The target was the replication initiation control protein YabA from Alicyclobacillaceae.

Target sequence: MDKQAVFAQVAHLEERIGELYGELGSLKKKIIELLEENSKLQIENENLRNRMNRKSSKQGEGSVQMGEGFDALARLYHEGFHVCNAQYGSLRTQGGCMFCLSFLYKEV

Starting sequence of the 64-residue minibinder: SDSPRRRMARALRNPARGMLIKARRSGASKRTIREIFTILRLLELALDSEEAGREAHRRIAALL

Predicted complex (target, then binder):
Amino acid sequence: MDKQAVFAQVAHLEERIGELYGELGSLKKKIIELLEENSKLQIENENLRNRMNRKSSKQGEGSVQMGEGFDALARLYHEGFHVCNAQYGSLRTQGGCMFCLSFLYKEV
Amino acid sequence: SDSPRRRMARALRNPARGMLIKARRSGASKRTIREIFTILRLLELALDSEEAGREAHRRIAALL
Repeated sequence: MDKQAVFAQVAHLEERIGELYGELGSLKKKIIELLEENSKLQIENENLRNRMNRKSSKQGEGSVQMGEGFDALARLYHEGFHVCNAQYGSLRTQGGCMFCLSFLYKEV
Repeated sequence: SDSPRRRMARALRNPARGMLIKARRSGASKRTIREIFTILRLLELALDSEEAGREAHRRIAALL
């Protein structure tokens, strides 16, 4: 058994894991950016509709309640606070949070 | 004053109430209805208890 070949294989695998970790981090950042922009656009779209038209809704009362709640949470997130369970209302210090956005989009 | 934590607790009331309305309308199980009532009780406490608010949040997420 060649010890040096084993050490080389382990080192190679560690390097590949590092590269994958970097790619995952980059993908995560792109996903966060897209989700944040989509959330902002959804809020603005709803605001514009409300200003142009009266709310004349045939939607069920439960759907209206759900929307108002998640809109309030989305606003809190865009003000810079966590809305996820883990950090519940704490100030965000590391940019976007995948856990917060996952919660805001739970009913995809 | 209105801390972010208290705003969280108030905001979470609306999803929980919406879930209850939808659950009653769709004929959800007694177990599901009971769980939503538990969430609403936790949210009453959540204005003064971060622990209750986090537990309510966890339970809401599990039902969504």

All structures and binding effects described here were computed rather than measured, and await experimental confirmation.

The first variant combined M8→I and N14→L in helix 1 of the binder, and was predicted to bind more strongly than the starting design. I8 kept the methionine's contacts with target L73, V83 and Y88 but no longer reached L76. Whereas N14 had met only target G69, L14 also lay against Q65 and E68, suggesting that a nonpolar side chain covered this stretch of helix better. Both edits were carried into the parent sequence, the best design so far and the basis for further variants.

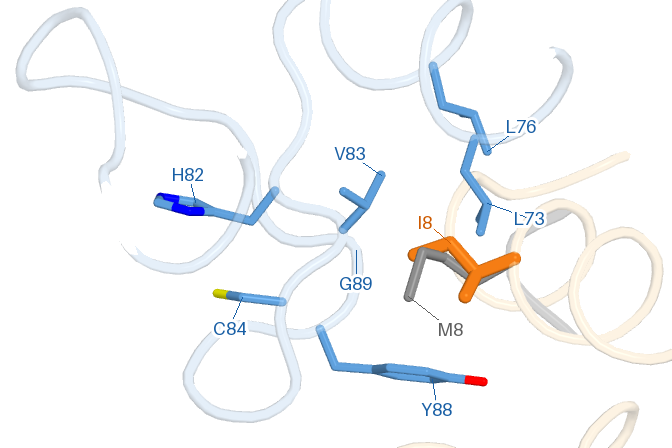
The M8→I edit, with the old side chain in gray, the new one in orange and target residues, including L73, L76, V83 and Y88, in blue. In every panel, a dashed line is a polar contact in that particular model; the text goes by what most predictions agree on, which may be fewer bonds.

The binder bearing I8→M and R54→K was expected to hold the target about as well as the parent sequence, which was retained. Methionine regained target L76 and added G89. In binder helix 3, K54 kept its backbone hydrogen bond to target N85 but lacked arginine's additional bonds to the N85 and A86 backbone. The tolerated reversal at position 8 hinted that L14 accounted for the earlier gain, although no variant isolated it.

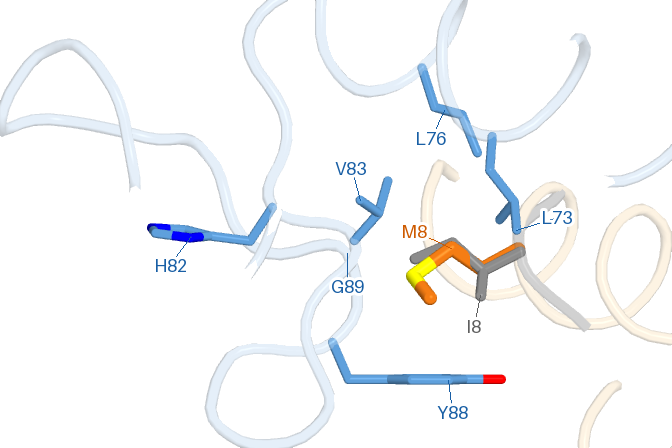
The I8→M edit among target L73, L76, V83, Y88 and G89.

The R7→E, A61→L variant was modelled as binding far less tightly than the parent sequence and was discarded. Binder R7 had formed a salt bridge with target E79; glutamate still touched L76 but placed a negative charge beside E79. Binder L61 met target F103, as alanine had, while binder R54 lost its backbone hydrogen bond to target N85. Charge repulsion was a plausible cause, though the bulkier leucine may have contributed.

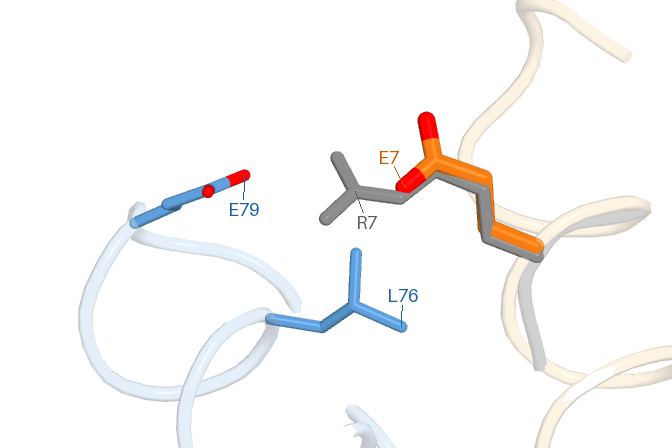
The R7→E edit beside target L76 and E79.

Together, R54→K and E55→V did not appreciably alter predicted binding, and neither was kept. Lysine again preserved the backbone hydrogen bond to target N85 and the packing against Y88, so arginine's extra bonds appeared dispensable. Binder E55 had only grazed target N85, and valine made no lasting contact, as expected of a peripheral position.

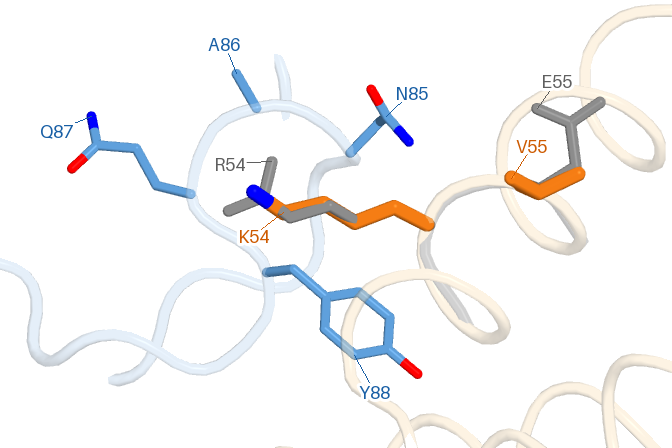
The R54→K and E55→V edits with target N85, A86, Q87 and Y88.

The pairing of H57→Y with L64→M was computed to destabilize binding and was rejected. In helix 3, Y57 retained histidine's hydrogen bond to the target V83 backbone and its contacts with C84, N85 and F103. At the binder's C terminus, M64 added target E107 to F70 and K106. However, binder I60 and A61 both lost target F103, and binder R54 lost its backbone bond to N85, possibly because the larger ring displaced the helix.

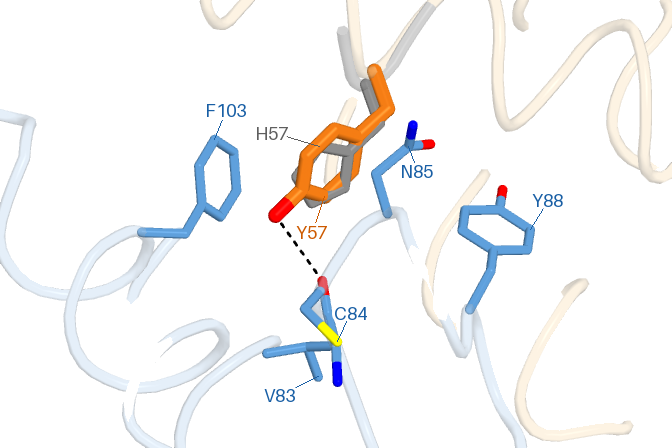
The H57→Y edit among target V83, C84, N85 and F103.

It appeared that P15→I and S49→D left predicted affinity higher, and both entered the parent sequence. I15 lay against target G69 and F70, as proline had, while binder loop position 49 made no stable target contact before or after. Binder A11 gained target G69, whereas binder I8 and K22 lost target V83 and S63, respectively. These contacts did not explain the gain. Replacing proline, which lacks a backbone amide hydrogen, may have regularized helix 1, but an effect of D49 could not be excluded.

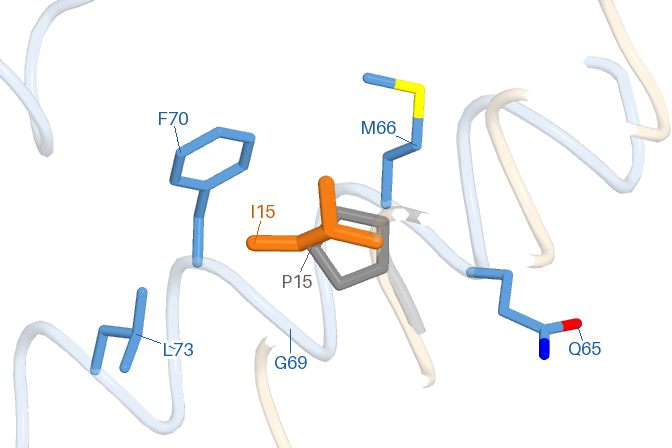
The P15→I edit near target M66, G69, F70 and L73.

When M19→E and R54→H were evaluated, the binder was predicted to bind more weakly than the parent sequence, and both were dropped. M19, in helix 1, had rested against target M66, a nonpolar partner that glutamate scarcely reached. H54 kept target Y88 and a bond to the N85 backbone but lost the remaining hydrogen bonding to N85 and A86. Either loss could have mattered.

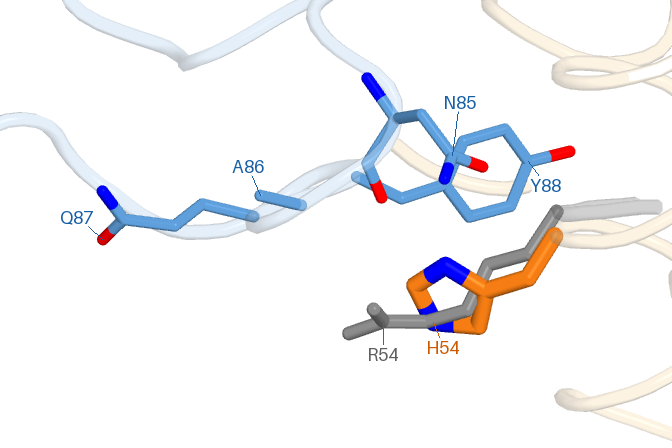
The R54→H edit beside target N85, A86 and Y88.

The binder carrying R7→N and L12→Q was expected to adhere far worse than the parent sequence and was set aside. N7 stayed against target L76 but offered no positive charge to E79. In the same binder helix, Q12 abandoned leucine's contact with target F103 and hydrogen-bonded to Y88. The new bond apparently did not offset the removal of both a favorable charge and a hydrophobic contact.

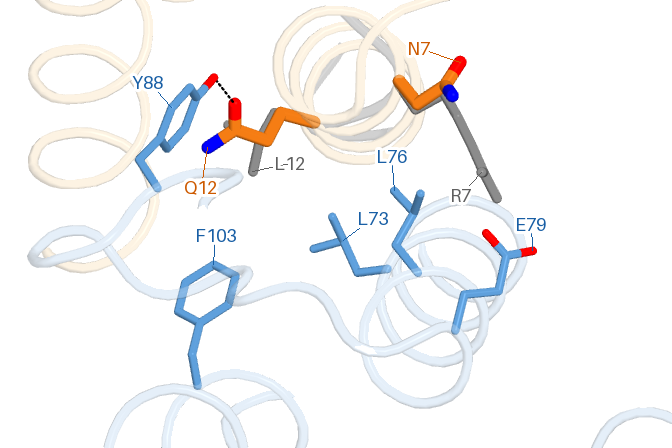
The L12→Q and R7→N edits with target L76, E79, Y88 and F103.

The R7→K, A11→G variant bound about as tightly as the parent sequence in the predictions and was not adopted. K7 kept target L76 without forming the salt bridge to E79, and G11 only brushed target G69 and L73, which alanine had contacted. The salt bridge itself therefore seemed unnecessary. Compared with glutamate and asparagine, lysine may have sufficed by keeping a positive charge in the vicinity.

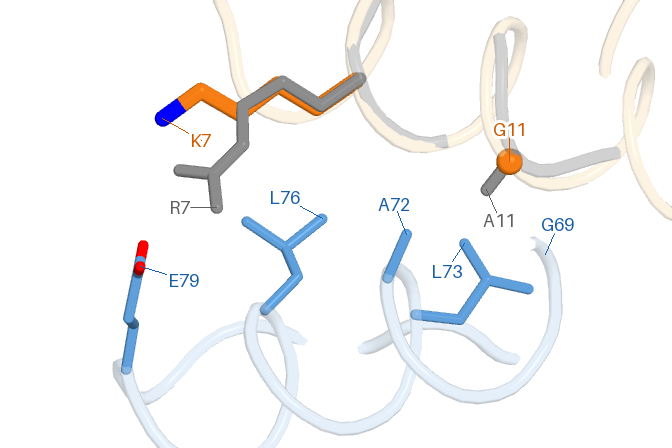
The R7→K and A11→G edits with target G69, L73, L76 and E79.

In combination, I8→R and L12→M sharply reduced predicted binding and were rejected. I8 had contacted target L73 and Y88, and L12 had contacted F103, but neither replacement engaged the target consistently. Binder P4 and R5 also lost target G89 and Y88, respectively. Introducing a charge into this hydrophobic patch probably disturbed the seating of helix 1, although the two edits were not separated.

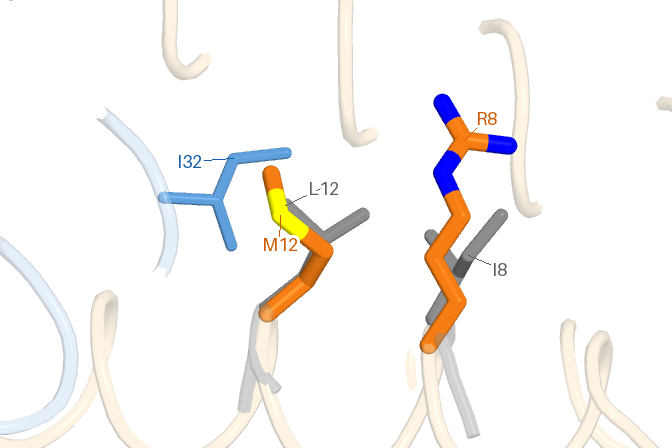
The I8→R and L12→M edits with target I32, the old binder superimposed on the new pose.

The change comprising R54→K and A61→N was computed to be neutral for binding, leaving the parent sequence in place. K54 again held target N85 and Y88 with reduced hydrogen bonding. Near the end of binder helix 3, N61 kept alanine's contact with target F103 and added hydrogen bonds to K106. These brought no evident net benefit, perhaps because such polar groups bond just as readily with water.

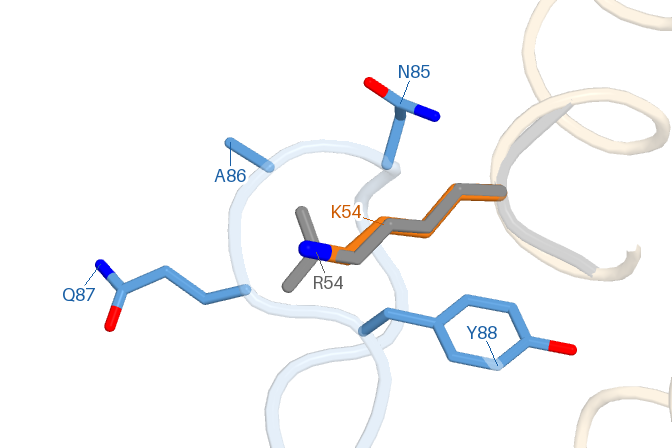
The R54→K edit alongside target N85, A86, Q87 and Y88.

E50→R and R58→W, both in helix 3, seemed to leave modelled affinity where it was and were not carried forward. R50 leaned against target Y88 as glutamate had, suggesting that this contact depended on side-chain length more than charge. W58, like the arginine before it, hardly reached target N85, so its large ring found little to cover.

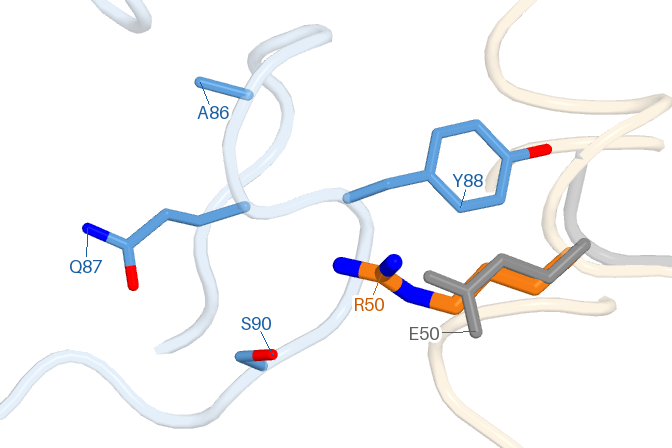
The E50→R edit near target A86, Q87, Y88 and S90.

Evaluation of G18→N with R54→F predicted much weaker binding than for the parent sequence, and the variant was discarded. F54 kept the backbone hydrogen bond to target N85 but lost the other bonds and the Y88 contact, which lysine had preserved. In helix 1, G18 had skimmed target G62, Q65 and M66; N18 pressed against V64 and M66, while binder L14 lost target Q65 and binder I21 lost target E61 and G62. A side chain here may have wedged the helices apart, so either edit could have been responsible.

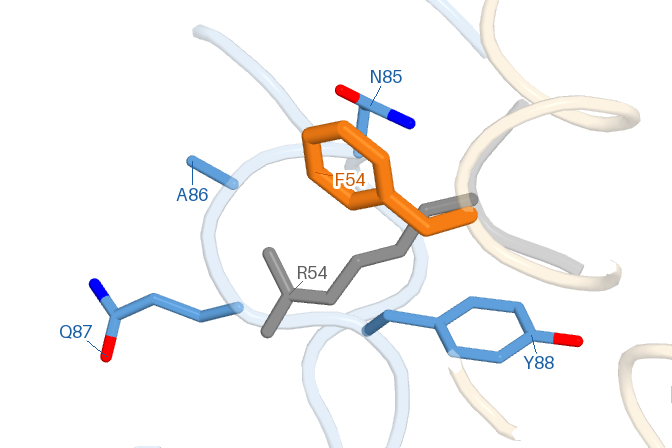
The R54→F edit with target N85, A86 and Y88.

The binder with E50→D and R58→M was predicted to hold the target less well than the parent sequence and was not retained. The shorter D50 nearly lost target Y88, M58 remained at the margin of N85, and binder R54 lost a hydrogen bond to the N85 backbone. Reduced reach at position 50 was at most a partial explanation, since the same Y88 contact had vanished without penalty in the I8→M, R54→K variant.

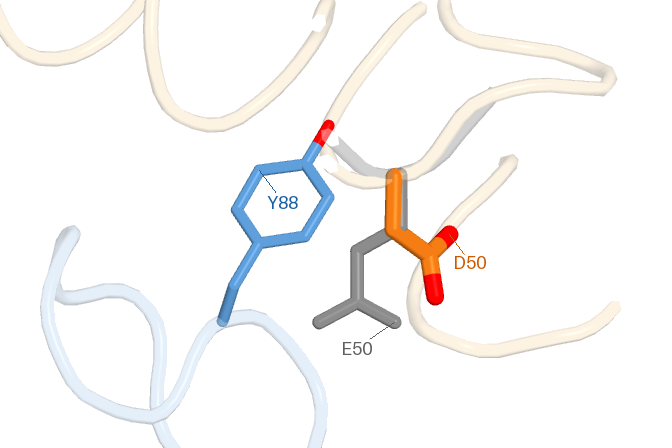
The E50→D edit beside target Y88.

The A11→F, L64→I variant was modelled as binding about as tightly as the parent sequence, which stayed unchanged. F11 kept target L73 and exchanged G69 for A72, while I64 kept target K106 and exchanged F103 for F70. Binder L14 lost target E68. The hydrophobic contacts thus seemed to have been redistributed without net gain.

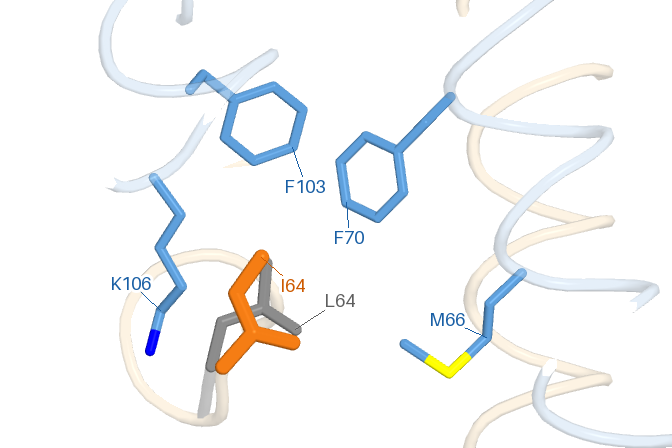
The L64→I edit among target M66, F70, F103 and K106.

Introducing M19→R and L64→T made little difference to computed binding, and neither was adopted. R19 preserved methionine's contact with target M66, presumably through its long aliphatic segment, and added a salt bridge to E107. T64 gave up leucine's contacts with target F103 and K106. Either the gain balanced the loss, or the binder's terminal residue contributed little.

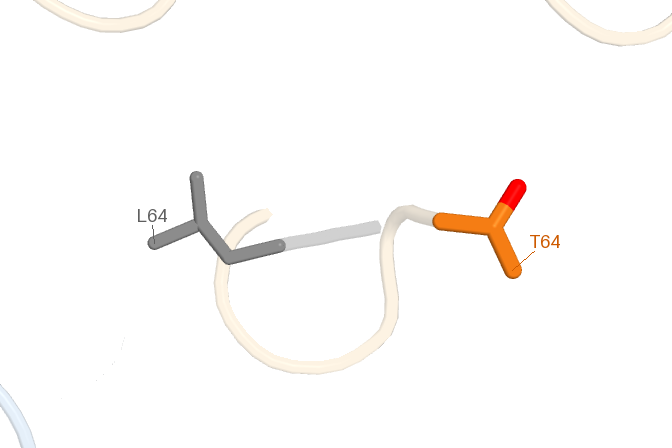
The L64→T edit, with the old binder superimposed on the new pose and no target residue near enough to be drawn.

The combination of L12→M and L64→E was predicted to destabilize binding and was rejected. M12 contacted target Y88 in place of F103, while E64 lost F103 and only skirted K106 despite its complementary charge. Both edits withdrew nonpolar contact from the same aromatic ring. Since threonine had been tolerated at position 64, the loss of L12 was a reasonable suspect, though an unproven one.

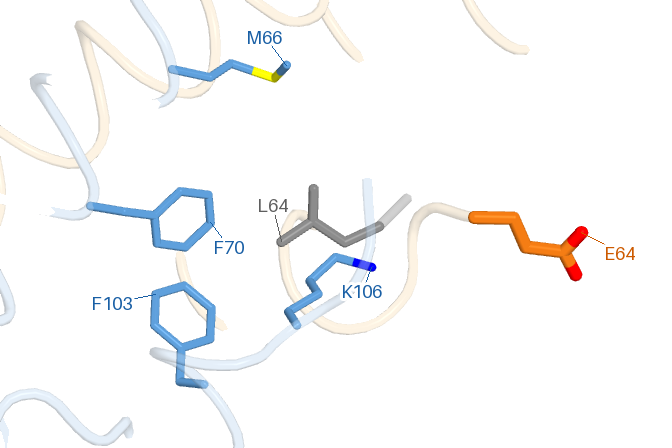
The L64→E edit near target F70, F103 and K106.

It seemed that I15→L and R54→K left predicted affinity essentially unchanged, and the parent sequence was kept. L15 retained target F70, lost G69 and reached M66 and F103, while binder A11 also lost G69. K54 held target N85 and Y88 as before. Position 15 apparently accommodated either branched hydrophobic side chain.

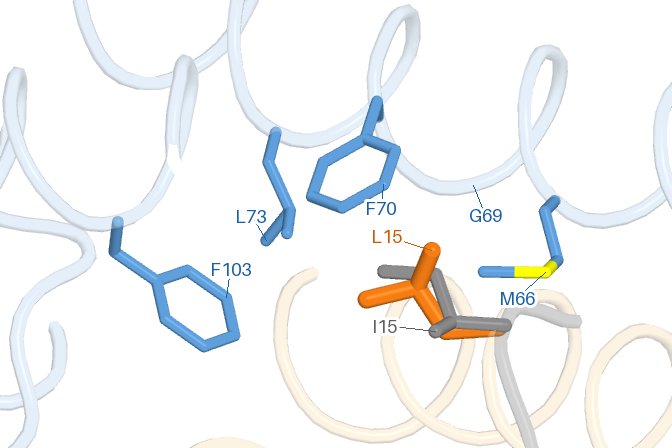
The I15→L edit among target M66, G69, F70 and F103.

The best design overall carried M8→I, N14→L, P15→I and S49→D. It was predicted to bind far better than the starting design, and its interface was modelled with confidence.

Final sequence: SDSPRRRIARALRLIARGMLIKARRSGASKRTIREIFTILRLLELALDDEEAGREAHRRIAALL

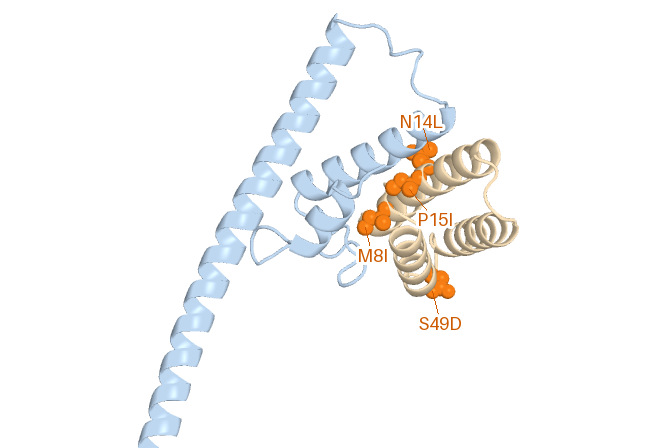
The final complex, with the target in pale blue, the binder in pale orange and side chains that differ from the start as orange spheres.

Taken together, the predictions favored a binder whose helix 1 presented a largely hydrophobic face to the target. This meant isoleucine or methionine at position 8 against target L73 and Y88, leucine at 12 against F103, leucine at 14 along Q65, E68 and G69, and isoleucine or leucine at 15 against F70. The better designs also kept a positive residue at 7 near target E79, glycine at 18, and methionine or arginine at 19 against M66. In helix 3, they had arginine or lysine at 54 and histidine at 57 to engage the target loop from V83 to Y88, with a long side chain at 50. Binder positions 11, 55 and 64 appeared more permissive, and added polar bonds brought no clear gain.

The predictions disfavored variants that removed the positive charge at binder position 7, introduced arginine at 8, replaced L12, enlarged G18, placed glutamate at 19 or 64, shortened E50, or put a ring at 54 or a larger one at 57. Because every such edit came with a partner, each remained an inferred liability.